# Minibinder changes at the surface of a DUF1802 family protein

A loop tryptophan of the target, a DUF1802 family protein from Synechococcus elongatus, lay against the second and third helices of a 77-residue starting minibinder.

Target sequence: MVFPPLDRALKEWPAAIAALANGDSILLLRKGGIQEPQGQFWPATTAVWLLPSIEHQQPEALRVPAEAIAHEVPEQLELSVWAEISQAIPLPAHFPLTDLSASTVWTTAFLEQRRHWKPEQPLWLLVLRTYRVPESRSLAWQASYRGCRSWITLAEPLSRQDSEPVLSDRAFADQWQAIAEILQRGGLTLDGLPTAAHAAD

Starting binder: NSYMEELKAILKEAVALIKKGDEASVKEGIEIMDDYSDFVFMSKNKELKDAAQDFYSKYHKGIDQEALDRLEAVLNQ

Predicted starting complex, target first:
Amino acid sequence: MVFPPLDRALKEWPAAIAALANGDSILLLRKGGIQEPQGQFWPATTAVWLLPSIEHQQPEALRVPAEAIAHEVPEQLELSVWAEISQAIPLPAHFPLTDLSASTVWTTAFLEQRRHWKPEQPLWLLVLRTYRVPESRSLAWQASYRGCRSWITLAEPLSRQDSEPVLSDRAFADQWQAIAEILQRGGLTLDGLPTAAHAAD
Amino acid sequence: NSYMEELKAILKEAVALIKKGDEASVKEGIEIMDDYSDFVFMSKNKELKDAAQDFYSKYHKGIDQEALDRLEAVLNQ
């Protein structure tokens, strides 16, 4: 498959990126905005480079061993992992987070804190199809990449040539099915959501 | 630090846009507030977090002028 160059990036803690890059997780749980009170079409972008950032990292928020927590990122930024956002699912306000937390690097307590931030807005479940490029792309330094924004536009698009999915179509579909079962147990209606066959596309 | 001063400057601009009151300015100001909310959440500035949280939590009922004024006051400290 040929992927066009990509100029969007999402900043995340290194442990979250590692879990996506290793195929240990296909999820991010993030708070959305208030500009779309009807809950539609957030996030606007469908694909992002995953940019490691330790800004405001809270080691106690992570379910990984202490030695796996990065305390610095390279001064010269290199990008080798990107993801398609295959779904963005707004969670009901009281949706049980324990089983979702177990499918991510974050503790339930941290996800509850994130949910209580702007409580009138849903916590969003982002389902990611993660890809790796064989050679990292160097990112020219820009002040905006180190600023306060998680969702950024790169100064220039970076090539996604020779990208390979981190998970096979079957392995991705199996992880998605496990997540879909968690969502259904929590009371979500999944009509119109992608099936395992759709995720394989 | 320079990140906190940058954040405050950006949020002051957003508040000013919201206070203009016309639909386009308010929309732009709210987009800025949303774009930077995650960084506010993760910051250690409790006063800013509390004022912003109050503003965000009340927005769906229309702009709460008292919440907006309190946020502006914190940003100007």

All structures and outcomes here were computed, and no affinity was measured. Each trial changed the reference, meaning the best binder so far, and changes were carried forward only where stated.

## Contacts around target Cys148 and Ile34

Trial 1 made p.Tyr36Phe in helix 2, where the tyrosine rested against target Cys148 and Arg149. Relative to the reference, predicted binding deteriorated. The variant could not be placed reliably, but the result suggested a role for the hydroxyl.

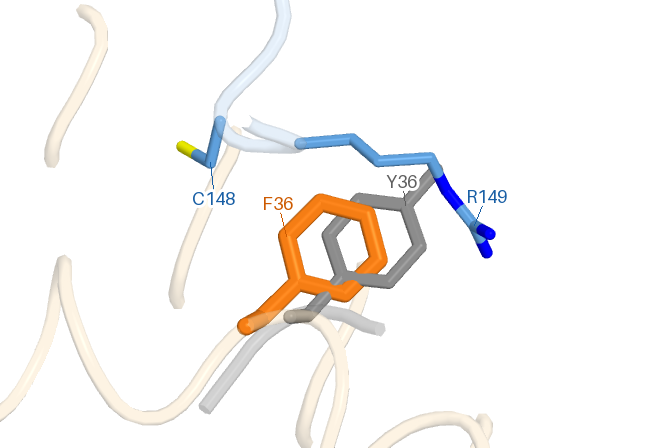
Binder p.Tyr36Phe beside target Cys148 and Arg149, with the old side chain gray, the new one orange and target residues blue. In every panel, a dashed line is a polar contact in that particular model; the discussion ignores those that don't recur across predictions.

Trial 2 introduced p.Leu7Phe at a helix 1 contact with target Cys148. The prediction was impaired binding. No dependable pose emerged; the rigid ring may have been too bulky.

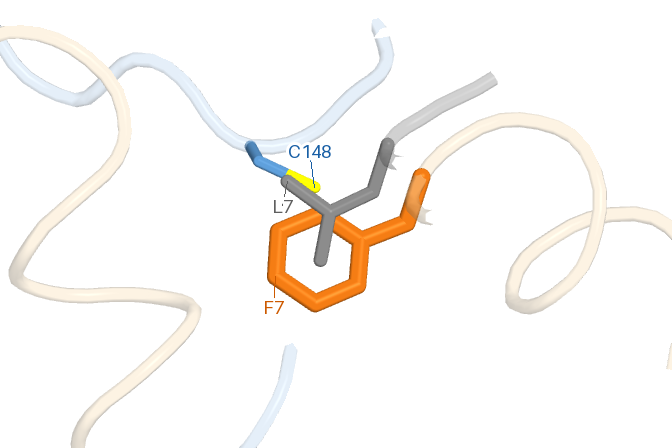
Binder p.Leu7Phe beside target Cys148.

In trial 3, p.Asp34Tyr replaced a helix 2 aspartate that formed a salt bridge with target Lys118 and hydrogen-bonded to the target backbone at Ile34 and Gln35. Set against the reference, modelled binding was far inferior. The geometry was uncertain, although lost charge pairing and added bulk were plausible causes.

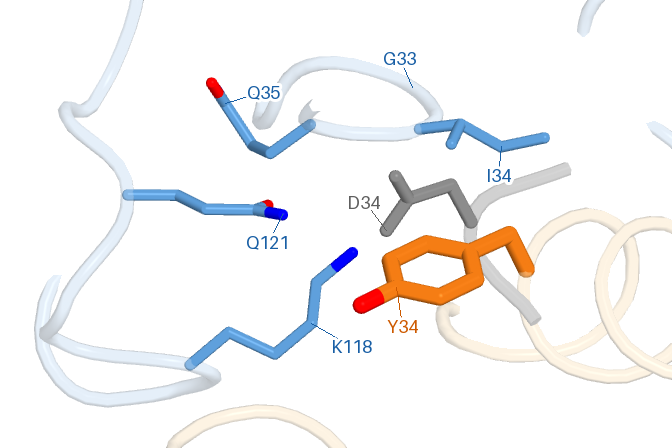
Binder p.Asp34Tyr with target Gly33, Ile34, Gln35 and Lys118.

## Contacts along target His116–Glu120 and near Cys148

Trial 4 combined p.Gln53Ser and p.His60Phe. Binder Gln53, in helix 3, touched target Trp117 and hydrogen-bonded to the backbone of His116 and Lys118, while binder loop residue His60 met target Glu120. The computed effect on binding was unfavorable. Serine may have been too short to reach that backbone, but the pose was unreliable and neither change was isolated.

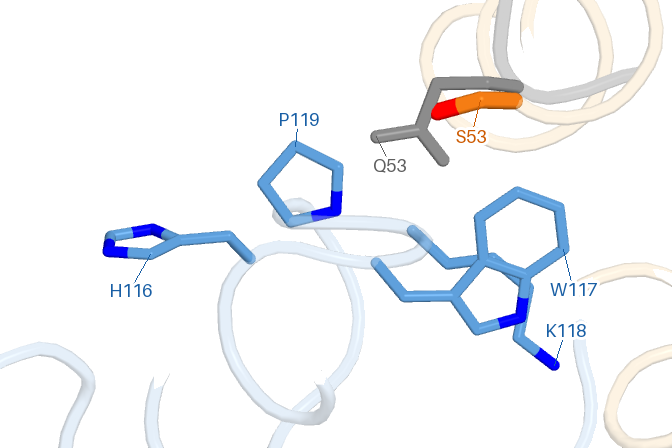
Binder p.Gln53Ser with target His116, Trp117 and Lys118.

Trial 5 paired p.Tyr36Glu, at the contact with target Cys148 and Arg149, with p.Lys49Phe, whose helix 3 lysine only grazed target Trp117. Predicted binding declined from the reference. The placement was unresolved. Together with trial 1, this suggested a preference for tyrosine at position 36, although either change could have been responsible.

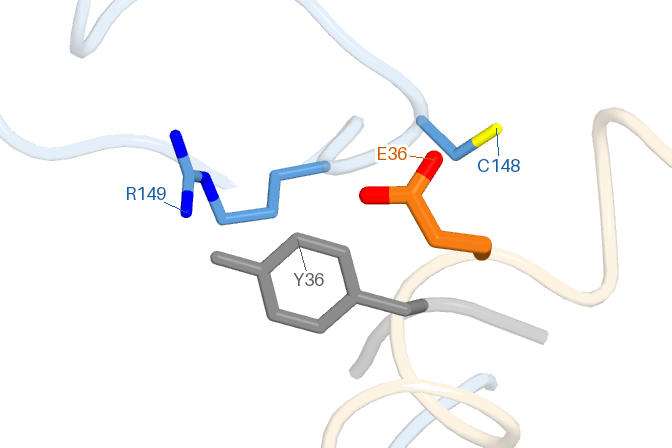
Binder p.Tyr36Glu beside target Cys148 and Arg149.

## Packing against target His56 and Trp117

Trial 6 made p.Phe39Met in helix 2, where the ring lay against target His56 and Cys148. Modelling indicated improved binding, and the variant became the reference. Methionine kept these contacts, and binder Met42 gained packing against target Phe110. A slimmer, flexible side chain may have let the helix settle more closely.

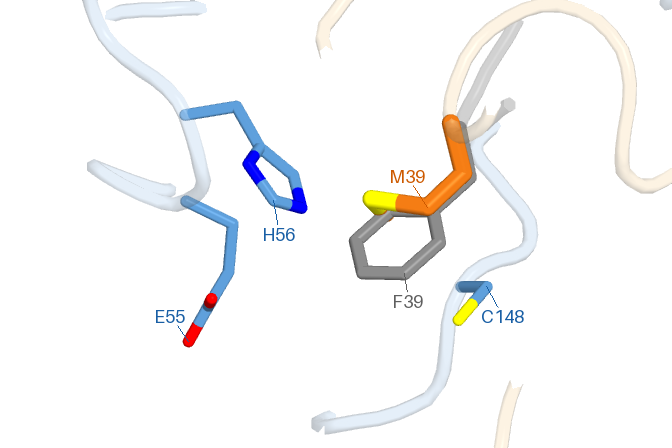
Binder p.Phe39Met with target Glu55, His56 and Cys148.

Trial 7 introduced p.Tyr3Lys in helix 1. In the new reference, this tyrosine touched target Glu55, His56 and Cys148 and hydrogen-bonded to His56. The variant's expected binding was far inferior. No trustworthy pose was obtained, but a positive charge near Glu55 apparently could not replace the tyrosine's interactions.

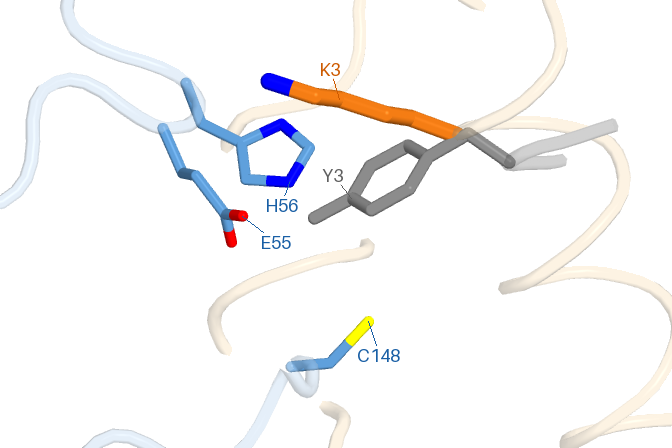
Binder p.Tyr3Lys with target Glu55, His56 and Cys148.

Trial 8 combined p.Phe41Ala and p.Gln53Asp. Binder Phe41, in helix 2, nestled among target Phe110, Gln113, Arg114 and Trp117, while binder Gln53 bonded to the adjacent target backbone. The predicted effect was strongly unfavorable for binding. The complex was poorly defined; loss of the ring's packing, the amide's hydrogen-bond donor or both could have contributed.

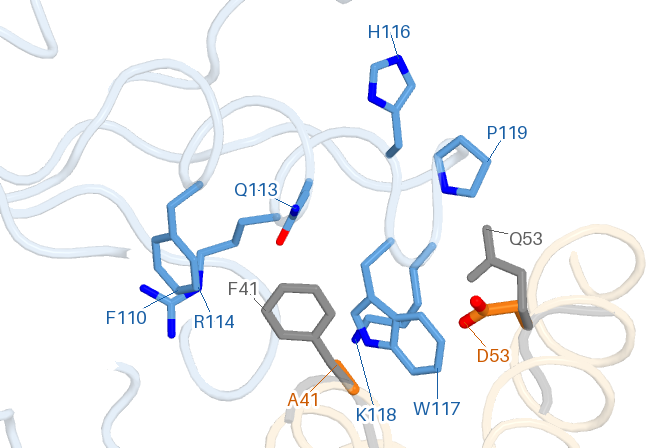
Binder p.Phe41Ala and p.Gln53Asp, overlaid on the earlier design's pose, with target Phe110, Arg114, Trp117 and Lys118.

Trial 9 joined p.Tyr3Gln, at the contact around target His56, with p.Tyr56Ile, whose helix 3 tyrosine leaned on target Trp117 and Lys118. Relative to the reference, computed binding deteriorated sharply. New contacts could not be assigned. Lost aromatic packing was a likely cause, but the changes could not be separated.

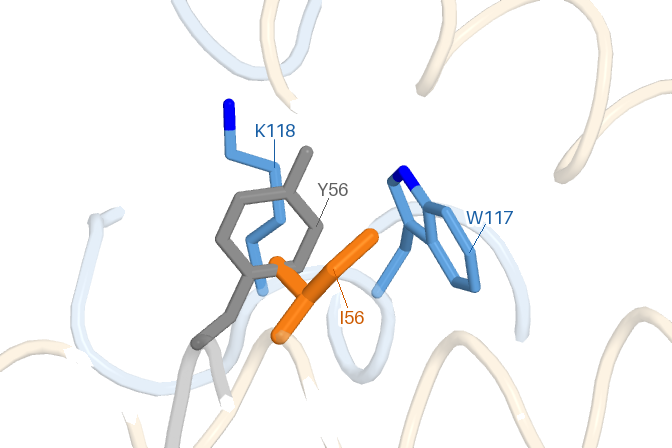
Binder p.Tyr56Ile beside target Trp117 and Lys118.

In trial 10, p.Tyr3Phe removed only the hydroxyl of the tyrosine that hydrogen-bonded to target His56. The prediction was severely impaired binding. Although the pose was uncertain, the results with lysine, glutamine and phenylalanine suggested that this position needed ring and hydroxyl together.

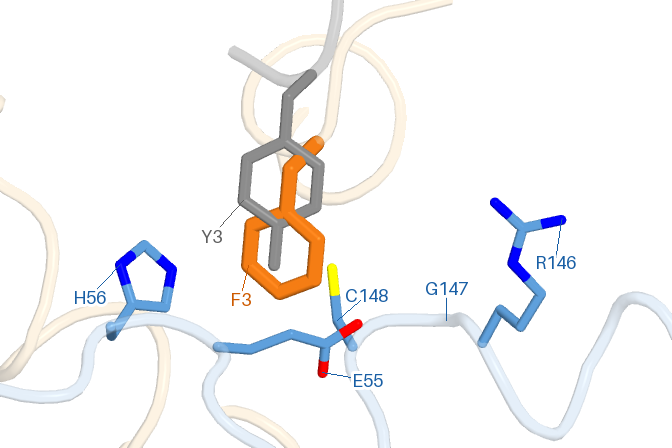
Binder p.Tyr3Phe with target Glu55, His56, Gly147 and Cys148.

## The target loop from Trp117 to Glu120

Trial 11 made p.His60Glu at the binder loop's contact with target Glu120. Against the reference, modelled binding was inferior. The glutamate still touched Glu120, bringing negative charges together, and binder Gln53 lost its hydrogen bond to the target His116 backbone. Repulsion probably disturbed this edge of the interface.

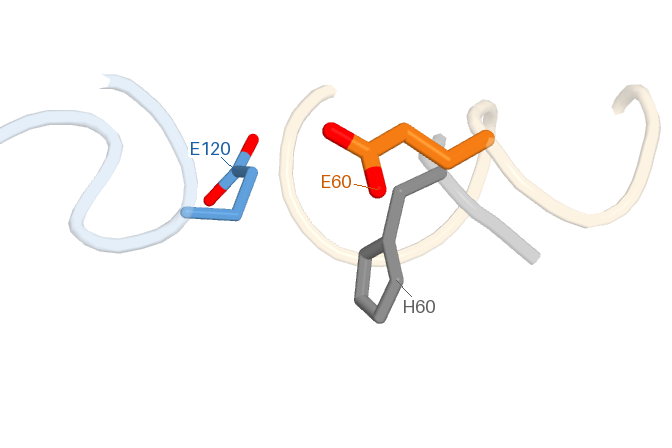
Binder p.His60Glu beside target Glu120.

Trial 12 paired p.Val40Phe and p.Phe41Tyr in helix 2. Both original residues touched target Trp117, and the phenylalanine also met Phe110, Gln113 and Arg114. The computed effect on binding was highly unfavorable. No reliable arrangement emerged; either enlargement could have crowded the tryptophan.

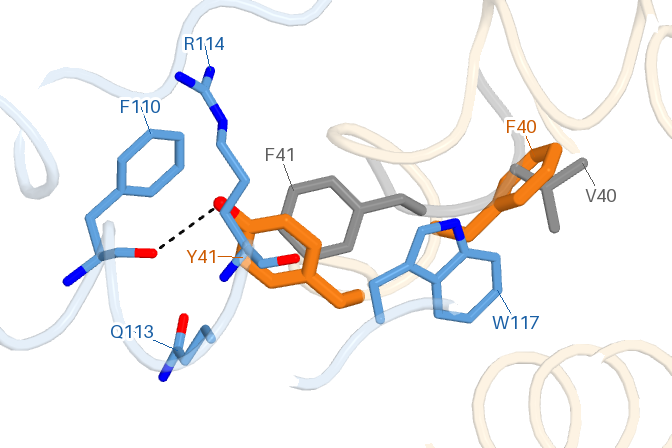
Binder p.Val40Phe and p.Phe41Tyr with target Phe110, Gln113, Arg114 and Trp117.

In trial 13, p.Ser37Pro replaced a helix 2 serine that hydrogen-bonded to target Lys118 and, through its own backbone, to Trp117. Predicted binding fell far below the reference. The variant's contacts remained unknown, but proline lacks both a hydroxyl and a backbone amide hydrogen and may have distorted the helix.

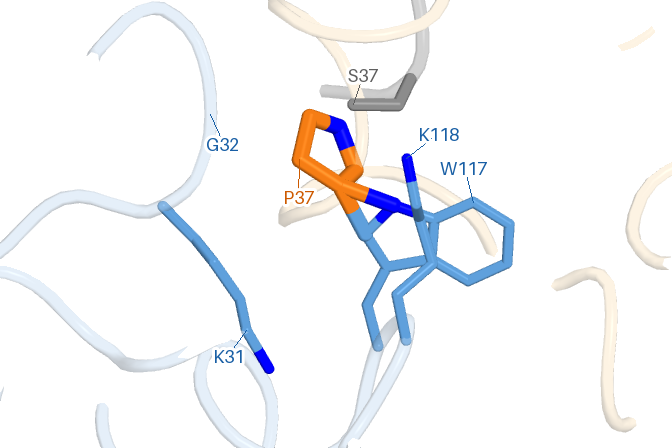
Binder p.Ser37Pro with target Lys31, Gly32, Trp117 and Lys118.

In trial 14, p.His60Pro replaced the loop histidine that touched target Glu120. Modelling indicated improved binding, and the change was retained. Proline lay against target Ile34, while binder Lys61 gained packing and a salt bridge with target Glu120. Proline may have reshaped the loop to present a complementary charge, where glutamate had presented a repelling one.

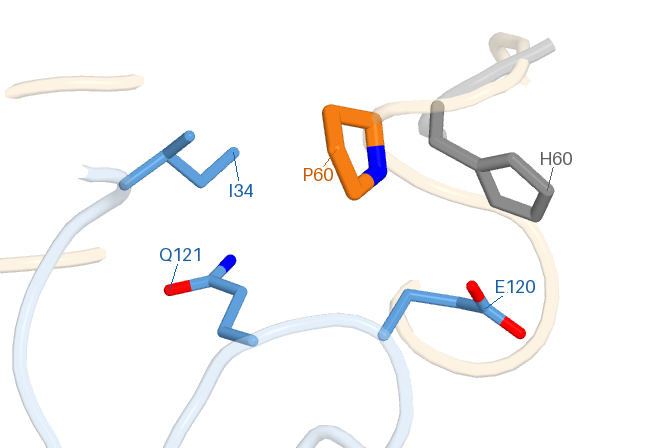
Binder p.His60Pro with target Ile34, Glu120 and Gln121.

## Contacts at target Cys148 and Lys118

Trial 15 combined p.Met39Ser and p.Gln53Asn. The methionine touched target Cys148, and the glutamine contacted target Trp117 and the backbone of His116 and Lys118. Predicted binding was superior, and the variant became the reference. Binder Ser39 stayed against Cys148 and added a hydrogen bond to its backbone. Binder Asn53 kept the Trp117 packing and the Lys118 bond, but not the bond to His116. The serine's new bond may have helped, although neither change was tested alone.

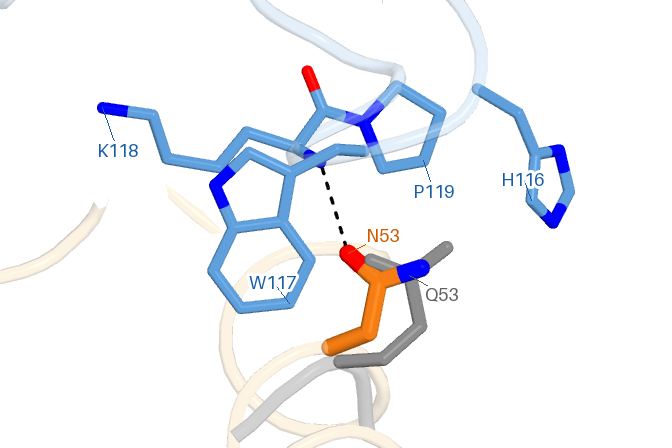
Binder p.Gln53Asn with target His116, Trp117 and Lys118.

## The whole interface

The best design carried p.Phe39Ser, p.Gln53Asn and p.His60Pro. Its predicted binding was far better than that of the starting binder, and its interface was modelled with confidence.

Final binder: NSYMEELKAILKEAVALIKKGDEASVKEGIEIMDDYSDSVFMSKNKELKDAANDFYSKYPKGIDQEALDRLEAVLNQ

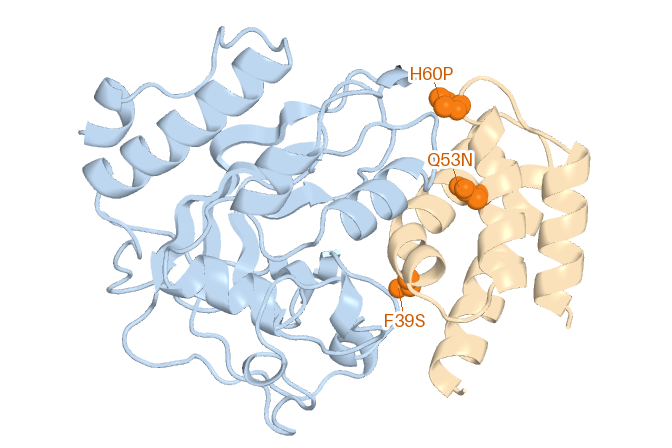
The final complex, with the target pale blue, the binder pale orange and side chains that differ from the start as orange spheres.

The predictions favored surrounding target Trp117 with binder Val40, Phe41 and Tyr56, plus a neutral amide at position 53, although these positions were changed only in pairs. Around target Cys148, they favored leucine at binder position 7 and tyrosines at 3 and 36. The Tyr3 hydrogen bond was absent from the final model, so contacts did not fully explain that preference. At position 39, methionine was preferred to phenylalanine, and serine did better still when accompanied by Asn53.

The favored design also matched charges, pairing binder Asp34, Asp35, Asp38 and Lys61 with target Lys118, Arg149, Arg30 and Glu120, respectively. Proline suited binder loop position 60, whereas helical position 37 favored its hydrogen-bonding serine. The predictions argued against stripping hydroxyls from Tyr3 or Tyr36, adding aromatic bulk at positions 7 or 34, and placing a negative charge beside target Glu120.